Engineer: The target is large ribosomal subunit protein uL5 from Neorickettsia. Its largely helical site mixes greasy side chains with acidic and basic ones, so how does an antibody Fv cover the former without stranding the charges of the latter?

Target sequence: MLESEYHKSALARVMKEVGVDSPVKAPRFEKVCLSVGLGGASSDSKLLASAVEDLSLIAGQKAVVTVAKKSISSFKLRKGFPVGCRVTLRKRRMFDFINRLLYMALPDQKDFKGFTMRNFDGHGNMAFGLTEHIVFPEVDFDKTYRIIGMNVVVVTTASTDQLARILLSCYGFPFRD

Starting Fv: VH: QVQLQESGPGLVAPSQSLSITCTVSGFSLTNYIVNWVRQPPGKGLEWLGMIFRRGRTVYNSALKSRLSISKDNSKSQVFLKMNSLHTDDTARYYCARANFSPSGYWGQGTTVTVSS VL: DIVLTQSPASLSASVGETVTITCRASGNISGFLAWYQQKQGKSPQLLVYYASRLADGVPSRFSGSGSGTQYSLKINSLQPDDFGSYYCQHYYTPILTFGGGTKLEIK

Modelled complex:
Amino acid sequence: MLESEYHKSALARVMKEVGVDSPVKAPRFEKVCLSVGLGGASSDSKLLASAVEDLSLIAGQKAVVTVAKKSISSFKLRKGFPVGCRVTLRKRRMFDFINRLLYMALPDQKDFKGFTMRNFDGHGNMAFGLTEHIVFPEVDFDKTYRIIGMNVVVVTTASTDQLARILLSCYGFPFRD
Amino acid sequence: QVQLQESGPGLVAPSQSLSITCTVSGFSLTNYIVNWVRQPPGKGLEWLGMIFRRGRTVYNSALKSRLSISKDNSKSQVFLKMNSLHTDDTARYYCARANFSPSGYWGQGTTVTVSS
Amino acid sequence: DIVLTQSPASLSASVGETVTITCRASGNISGFLAWYQQKQGKSPQLLVYYASRLADGVPSRFSGSGSGTQYSLKINSLQPDDFGSYYCQHYYTPILTFGGGTKLEIK
């Protein structure tokens, strides 16, 4: 953000902390996946449309509806039914979102005190939930159909959670230990 | 009916402190961000800072050492304090409601003159 | 901090003309730009957000456009009520800045 200067500075910090002499050897962000799960509530067409629109505003690109891929052990299988929406961010749009997340949304997140190693999946990726999407300024509290939660997955090229934590910390992700 | 109203001292001597109160109605401070903006006579708008829904603050870089923003959610009031006033701090001071910024609702502003 | 440079600083035009005001950012702001109108002696009013979305109640003769570092506000078929000052503001970073303003005067 102030991008090229900020990114260069953060990359230099990552290289120093990891102990590599080349950017290609350092762990990097690959993508950020945003999703909203509505489950059975997705049958409310206004809620689904609002979720798609709000997620698209937050992401800066069009979100897609997600559908049920498998039946559950019940008589009435409903494969293909909408259950939510998602969007995948890469490159510049990913970093724009990270900036808004870190400096705009997380400071307003209820009960947020920082990330921990429990947010990592064991393979260098971090996931967490936001309870209210209105923490993003793109969503107007007066105009949204319903306050909804959303999930964020930060996918990295780091081979371990420890390397991923270094990467995220150098980019300003707040950790509490 | 969203409303914001600024109340300030009018005239303040140099080197003293400025305190302005923004009283809001028609919305809860727990749901919205409030910005502070000033405008010197005949000049443009200058963003001063903001207070997030949970009370975190961000300030204009040039003024950060002199500014303090706080609020009382139960009284629907937001407070701006500025120390070590100069004559060039003479301006009309506004508070405005925003999700972050863009600010869709503004107060009428209150004029503060810094003069001996 | 991102600096916003508005052009022109002052503009004279007649009712019925179409005018364009520009705002250039010192760094990429990815469409996180708002436009405000301020009439003499009044508070600013939001016209456009996210570069191109009209605020509620704003006439469609106003339109915003742009991306990256270059943004414009276009006012088609000027009305007498459109004369005043116009400001851009970014909200891409937590530290916000306004442009220097453009004064639109009747010719």

Analyst: We can compare mutations one design at a time. All structures here are modeled, and every effect on binding is a prediction drawn from them, not a measurement. Numbering runs sequentially along each chain.

Engineer: Take light-chain G31→N, in CDR-L1, where the glycine has no steady target contact. Is it predicted to strengthen or weaken binding?

Analyst: Predicted to strengthen it, so this becomes the working design. The asparagine has no steady contact either. It might restrain a loop that glycine leaves flexible, but the contacts don't explain the gain.

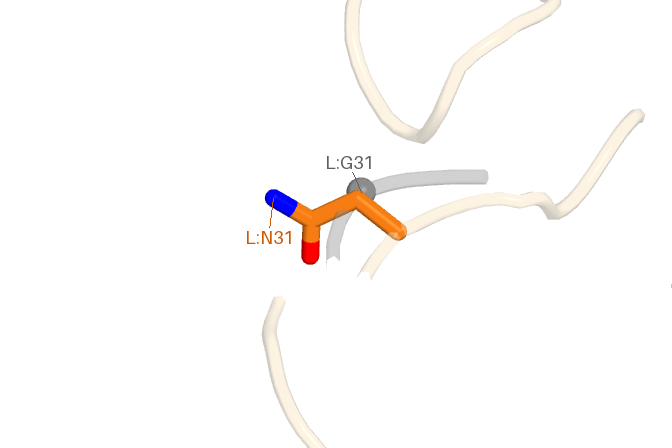
Light-chain G31→N, with no target residue near enough to draw; close-ups show old side chains in gray, new ones in orange and target residues in blue. Throughout, dashed lines are the polar contacts of just the one model drawn; the discussion ignores those that don't recur across predictions.

Engineer: Light-chain P94, in CDR-L3, rests against target Y103 and M104. Does P94→L improve predicted recognition?

Analyst: No, it worsens greatly, and we keep proline. The variant has no reliable modeled placement. Leucine is also hydrophobic, so I suspect the loop needs proline's compact ring or its constrained backbone.

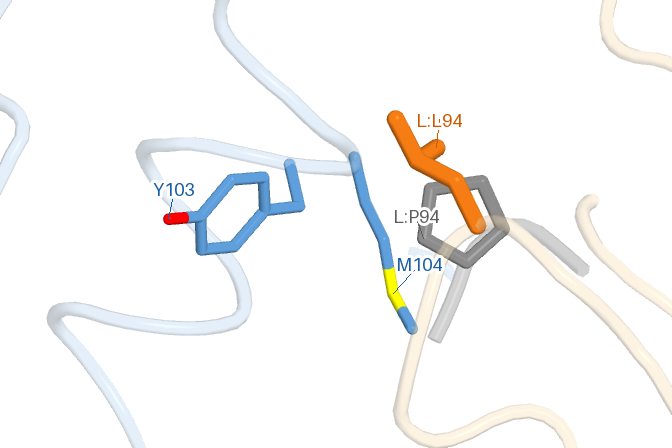
Light-chain P94→L beside target Y103 and M104.

Engineer: Consider heavy-chain R53→V with light-chain N28→E. R53, in CDR-H2, forms a salt bridge with target D108, hydrogen-bonds to the I134 backbone and lies against I134 and V135. N28, in CDR-L1, hydrogen-bonds to target R92. Is predicted binding gained or reduced?

Analyst: Sharply reduced, and neither mutation is kept. No dependable pose emerges. Valine lacks arginine's reach and charge, while glutamate puts a negative charge in CDR-L1, but I can't separate their effects.

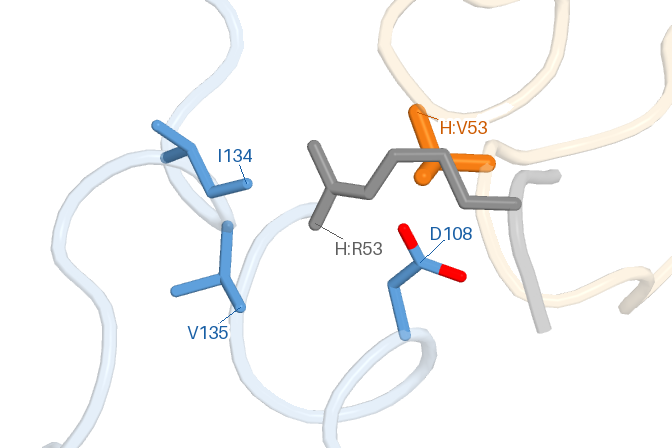
Heavy-chain R53→V with target D108, I134 and V135.

Engineer: What about heavy-chain R53→F with heavy-chain R56→Y? R53 has those same contacts, and R56, also in CDR-H2, touches target P107 and hydrogen-bonds to the Y103 backbone. Stronger or weaker?

Analyst: Predicted to be stronger, and both enter the working design. F53 gives up the salt bridge but meets target V135, while Y56 lies against P107 and D108. Both hydrogen-bond to D108 through their backbones. Heavy-chain R54 adds bonds to target D108 and Q109, and heavy-chain Y32 to D140. Aromatic rings may suit these nonpolar valine and proline surfaces, though neither mutation can take the credit alone.

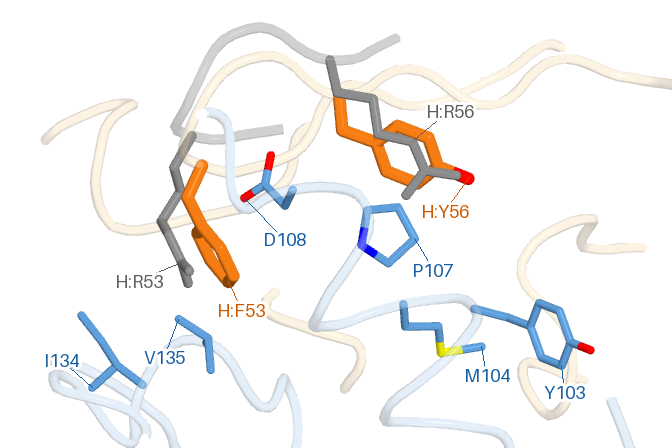
Heavy-chain R53→F and R56→Y among target Y103, M104, P107, D108, I134 and V135.

Engineer: Heavy-chain Y56 now touches target P107 and D108, with that backbone bond to D108. Does Y56→F improve recognition in the model?

Analyst: No, predicted recognition is far worse, so tyrosine stays. The variant finds no convincing pose. Only a hydroxyl is removed, and the hydrogen bond came from the backbone, so the contacts don't account for this. Perhaps the position needs a polar tip, which tyrosine and the original arginine both have.

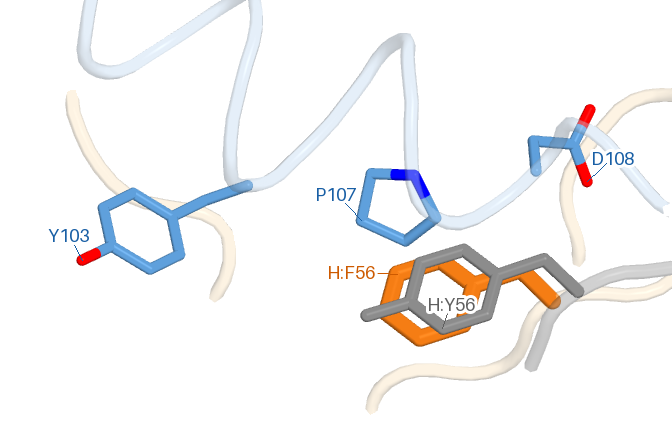
Heavy-chain Y56→F near target Y103, P107 and D108.

Engineer: Light-chain L96, in CDR-L3, makes no consistent contact with the target. Is binding expected to be gained or reduced with L96→F?

Analyst: Gained, by a large predicted margin, and F96 joins the working design. The ring reaches target M104. Heavy-chain M50 now meets M104 too, and light-chain Y92 gains packing and a backbone hydrogen bond with target R100. Methionine sits well against aromatic rings, and the larger side chain probably fills space that leucine leaves open.

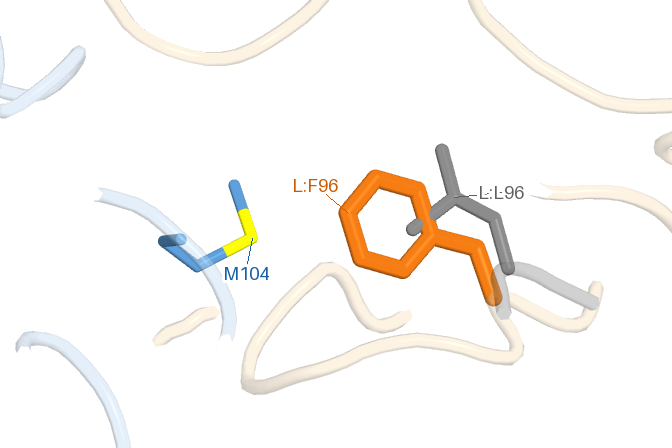
Light-chain L96→F next to target M104.

Engineer: Take heavy-chain Y56→R with light-chain Y92→W. Y56 still lies on target P107 and D108. Y92, in CDR-L3, hydrogen-bonds to target D96 and N99, and contacts R100 by packing and through its backbone. Do they strengthen or weaken predicted binding?

Analyst: They weaken it greatly, and both are dropped. R56 touches P107 and regains its bond to the target Y103 backbone. W92 lies against D96, N99 and R100 but makes none of tyrosine's hydrogen bonds, and heavy-chain M50 loses M104. Bulk may be a poor substitute for hydrogen bonding on that polar stretch, but either mutation could be responsible.

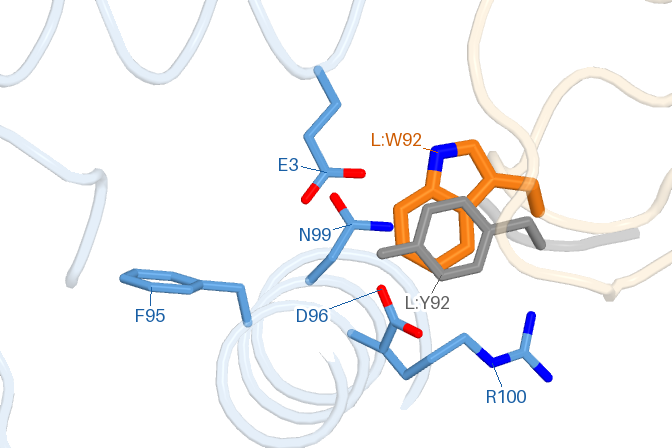
Light-chain Y92→W with target E3, F95, D96, N99 and R100.

Engineer: Heavy-chain F53 touches target V135 and bonds to D108 through its backbone. Does F53→R give better predicted recognition?

Analyst: Yes, it improves, and arginine returns to the working design. It restores the salt bridge to D108 and the bond to the I134 backbone while covering I134 and V135. Heavy-chain Y56 loses its D108 contacts but stays on P107. Arginine probably fits because its long stem packs while its tip serves the polar groups. This hints that Y56 drove the earlier paired gain, although the background has since changed.

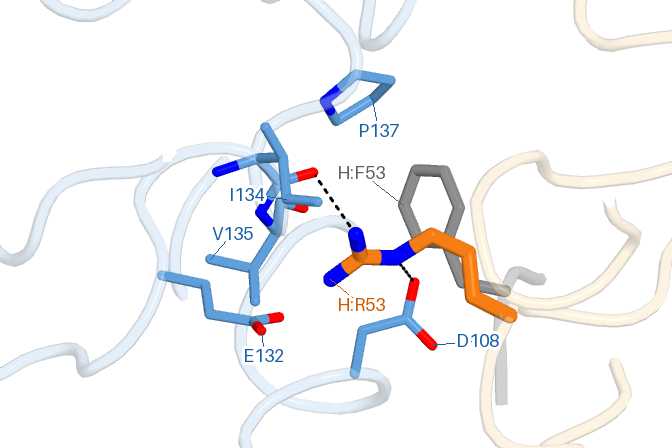
Heavy-chain F53→R with target D108, E132, I134, V135 and P137.

Engineer: Light-chain D56, in CDR-L2, forms a salt bridge with target K143. Is predicted binding gained or reduced with D56→N?

Analyst: Neither; it's essentially unchanged, and D56 stays. Asparagine only grazes K143, while light-chain N28 picks up a hydrogen bond to target D96. The salt bridge may be worth little, as is common for charge pairs exposed to water, or the new bond may offset its loss.

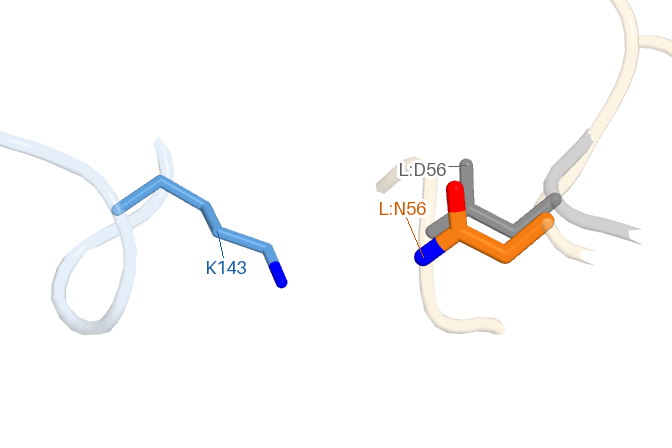
Light-chain D56→N beside target K143.

Engineer: Heavy-chain F52, in CDR-H2, covers target M104, P107 and D108, and heavy-chain F100, in CDR-H3, sits on P137. Is F52→Q with F100→W predicted to strengthen or weaken binding?

Analyst: Predicted to weaken it severely, so both phenylalanines remain. The complex has no trustworthy pose. Glutamine may cover the methionine and proline poorly, or tryptophan may crowd its neighbors; the pair can't tell us which.

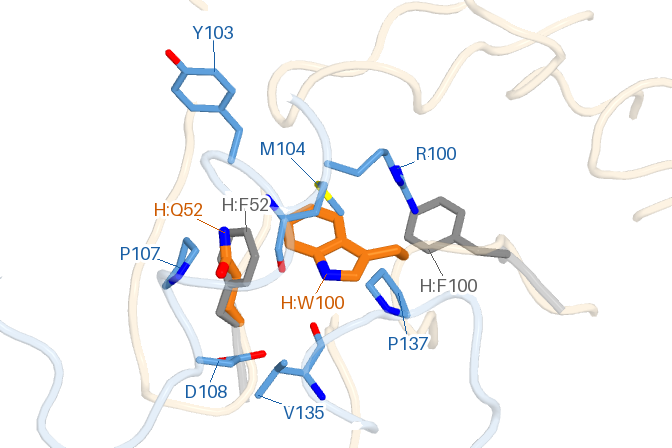
Heavy-chain F52→Q and F100→W, overlaid on the earlier design's pose, with target R100, Y103, M104, P107, D108, V135 and P137.

Engineer: Light-chain R53, in CDR-L2, pairs with target E53 in the starting design but now only brushes L57. Does R53→K improve recognition?

Analyst: No; predicted recognition is about the same, and we keep arginine. Lysine brushes L57 just as lightly. With the charge conserved and so little contact, there is presumably little to change.

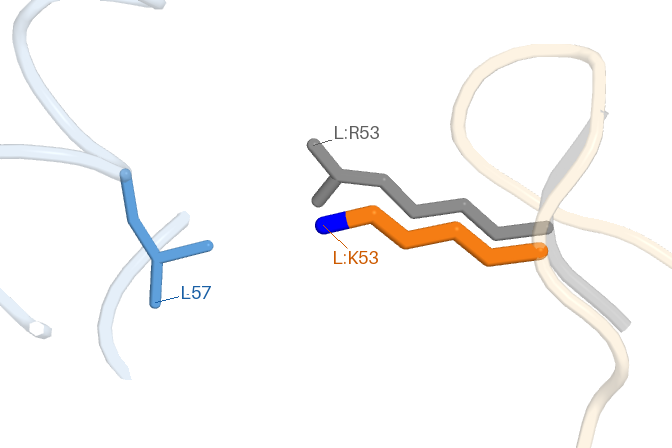
Light-chain R53→K near target L57.

Engineer: Heavy-chain F100 rests on target P137. Is binding gained or reduced with F100→L alone?

Analyst: Neither; the prediction hardly moves, and F100 stays. Leucine makes only glancing contact with target P137, E138, D140 and K143. An aromatic ring seems dispensable here, though that says nothing about room for tryptophan.

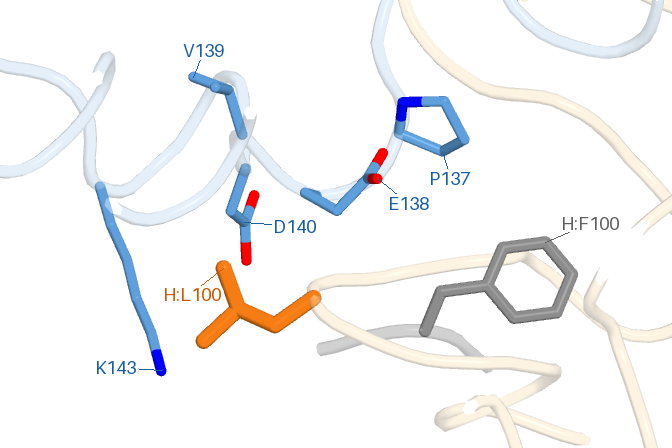
Heavy-chain F100→L, with the old binder overlaid on the new pose, near target P137, E138, V139, D140 and K143.

Engineer: Consider heavy-chain N31→W with light-chain F32→Q. N31, in CDR-H1, touches target F141, and F32, in CDR-L1, lies against target R100 and E138. Stronger or weaker?

Analyst: Predicted to be much weaker, and neither is carried forward. W31 spreads across target I134, F141 and I147, but Q32 scarcely reaches D96 and R100. Light-chain Y91 loses its backbone bond to R100, and heavy-chain M50 loses M104. Removing the ring beside R100 may cost more than tryptophan adds, or tryptophan may itself shift the fit.

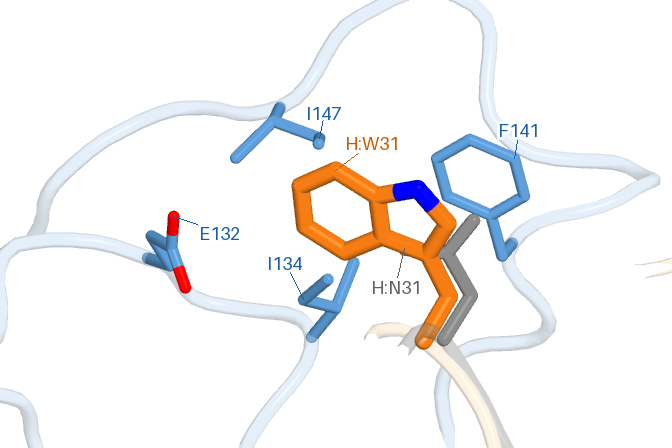
Heavy-chain N31→W with target E132, I134, F141 and I147.

Engineer: Light-chain S30, in CDR-L1, sits against target D96 and hydrogen-bonds to it. Does S30→E improve predicted recognition?

Analyst: No, it worsens, so serine stays. Glutamate forms a salt bridge with target R92 but also lies close to D96. Trading a hydrogen bond for repulsion between two acids probably outweighs the new pairing.

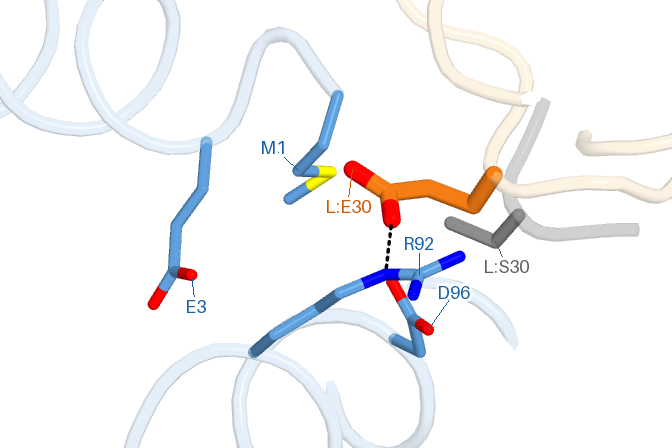
Light-chain S30→E with target M1, E3, R92 and D96.

Engineer: Which design comes out best overall?

Analyst: The one carrying light-chain G31→N and L96→F and heavy-chain R56→Y, with heavy-chain R53 back as it began. Its predicted binding is far better than the start's, and its modeled interface is confident.

Final Fv: VH: QVQLQESGPGLVAPSQSLSITCTVSGFSLTNYIVNWVRQPPGKGLEWLGMIFRRGYTVYNSALKSRLSISKDNSKSQVFLKMNSLHTDDTARYYCARANFSPSGYWGQGTTVTVSS VL: DIVLTQSPASLSASVGETVTITCRASGNISNFLAWYQQKQGKSPQLLVYYASRLADGVPSRFSGSGSGTQYSLKINSLQPDDFGSYYCQHYYTPIFTFGGGTKLEIK

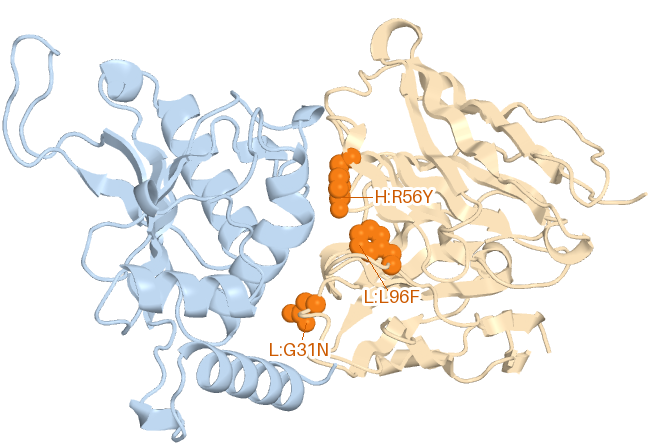
The final complex, with the target in pale blue, the binder in pale orange and side chains that differ from the start as orange spheres.

Engineer: So what does this target want from a binder?

Analyst: The predictions favor hydrophobic cover for target M104, from light-chain F96 and P94 and heavy-chain M50 and F52. They favor heavy-chain tyrosine at 56, on target P107, and arginine at 53, pairing with target D108. Along target D96, N99 and R100, the best design keeps neutral hydrogen bonders, light-chain S30 and Y92, plus the ring of light-chain F32. Heavy-chain Y32, R97 and S101 meet the acidic target D140 and D142, though their contributions are untested.

Light-chain N31 is favored for unclear reasons, while light-chain 53 and 56 and heavy-chain 100 tolerate the conservative swaps tried. The predictions argue against an acid beside target D96, leucine at light-chain 94 and phenylalanine at heavy-chain 56. They also caution against swapping light-chain F32, light-chain Y92 or heavy-chain F52, though that evidence comes only from paired mutations.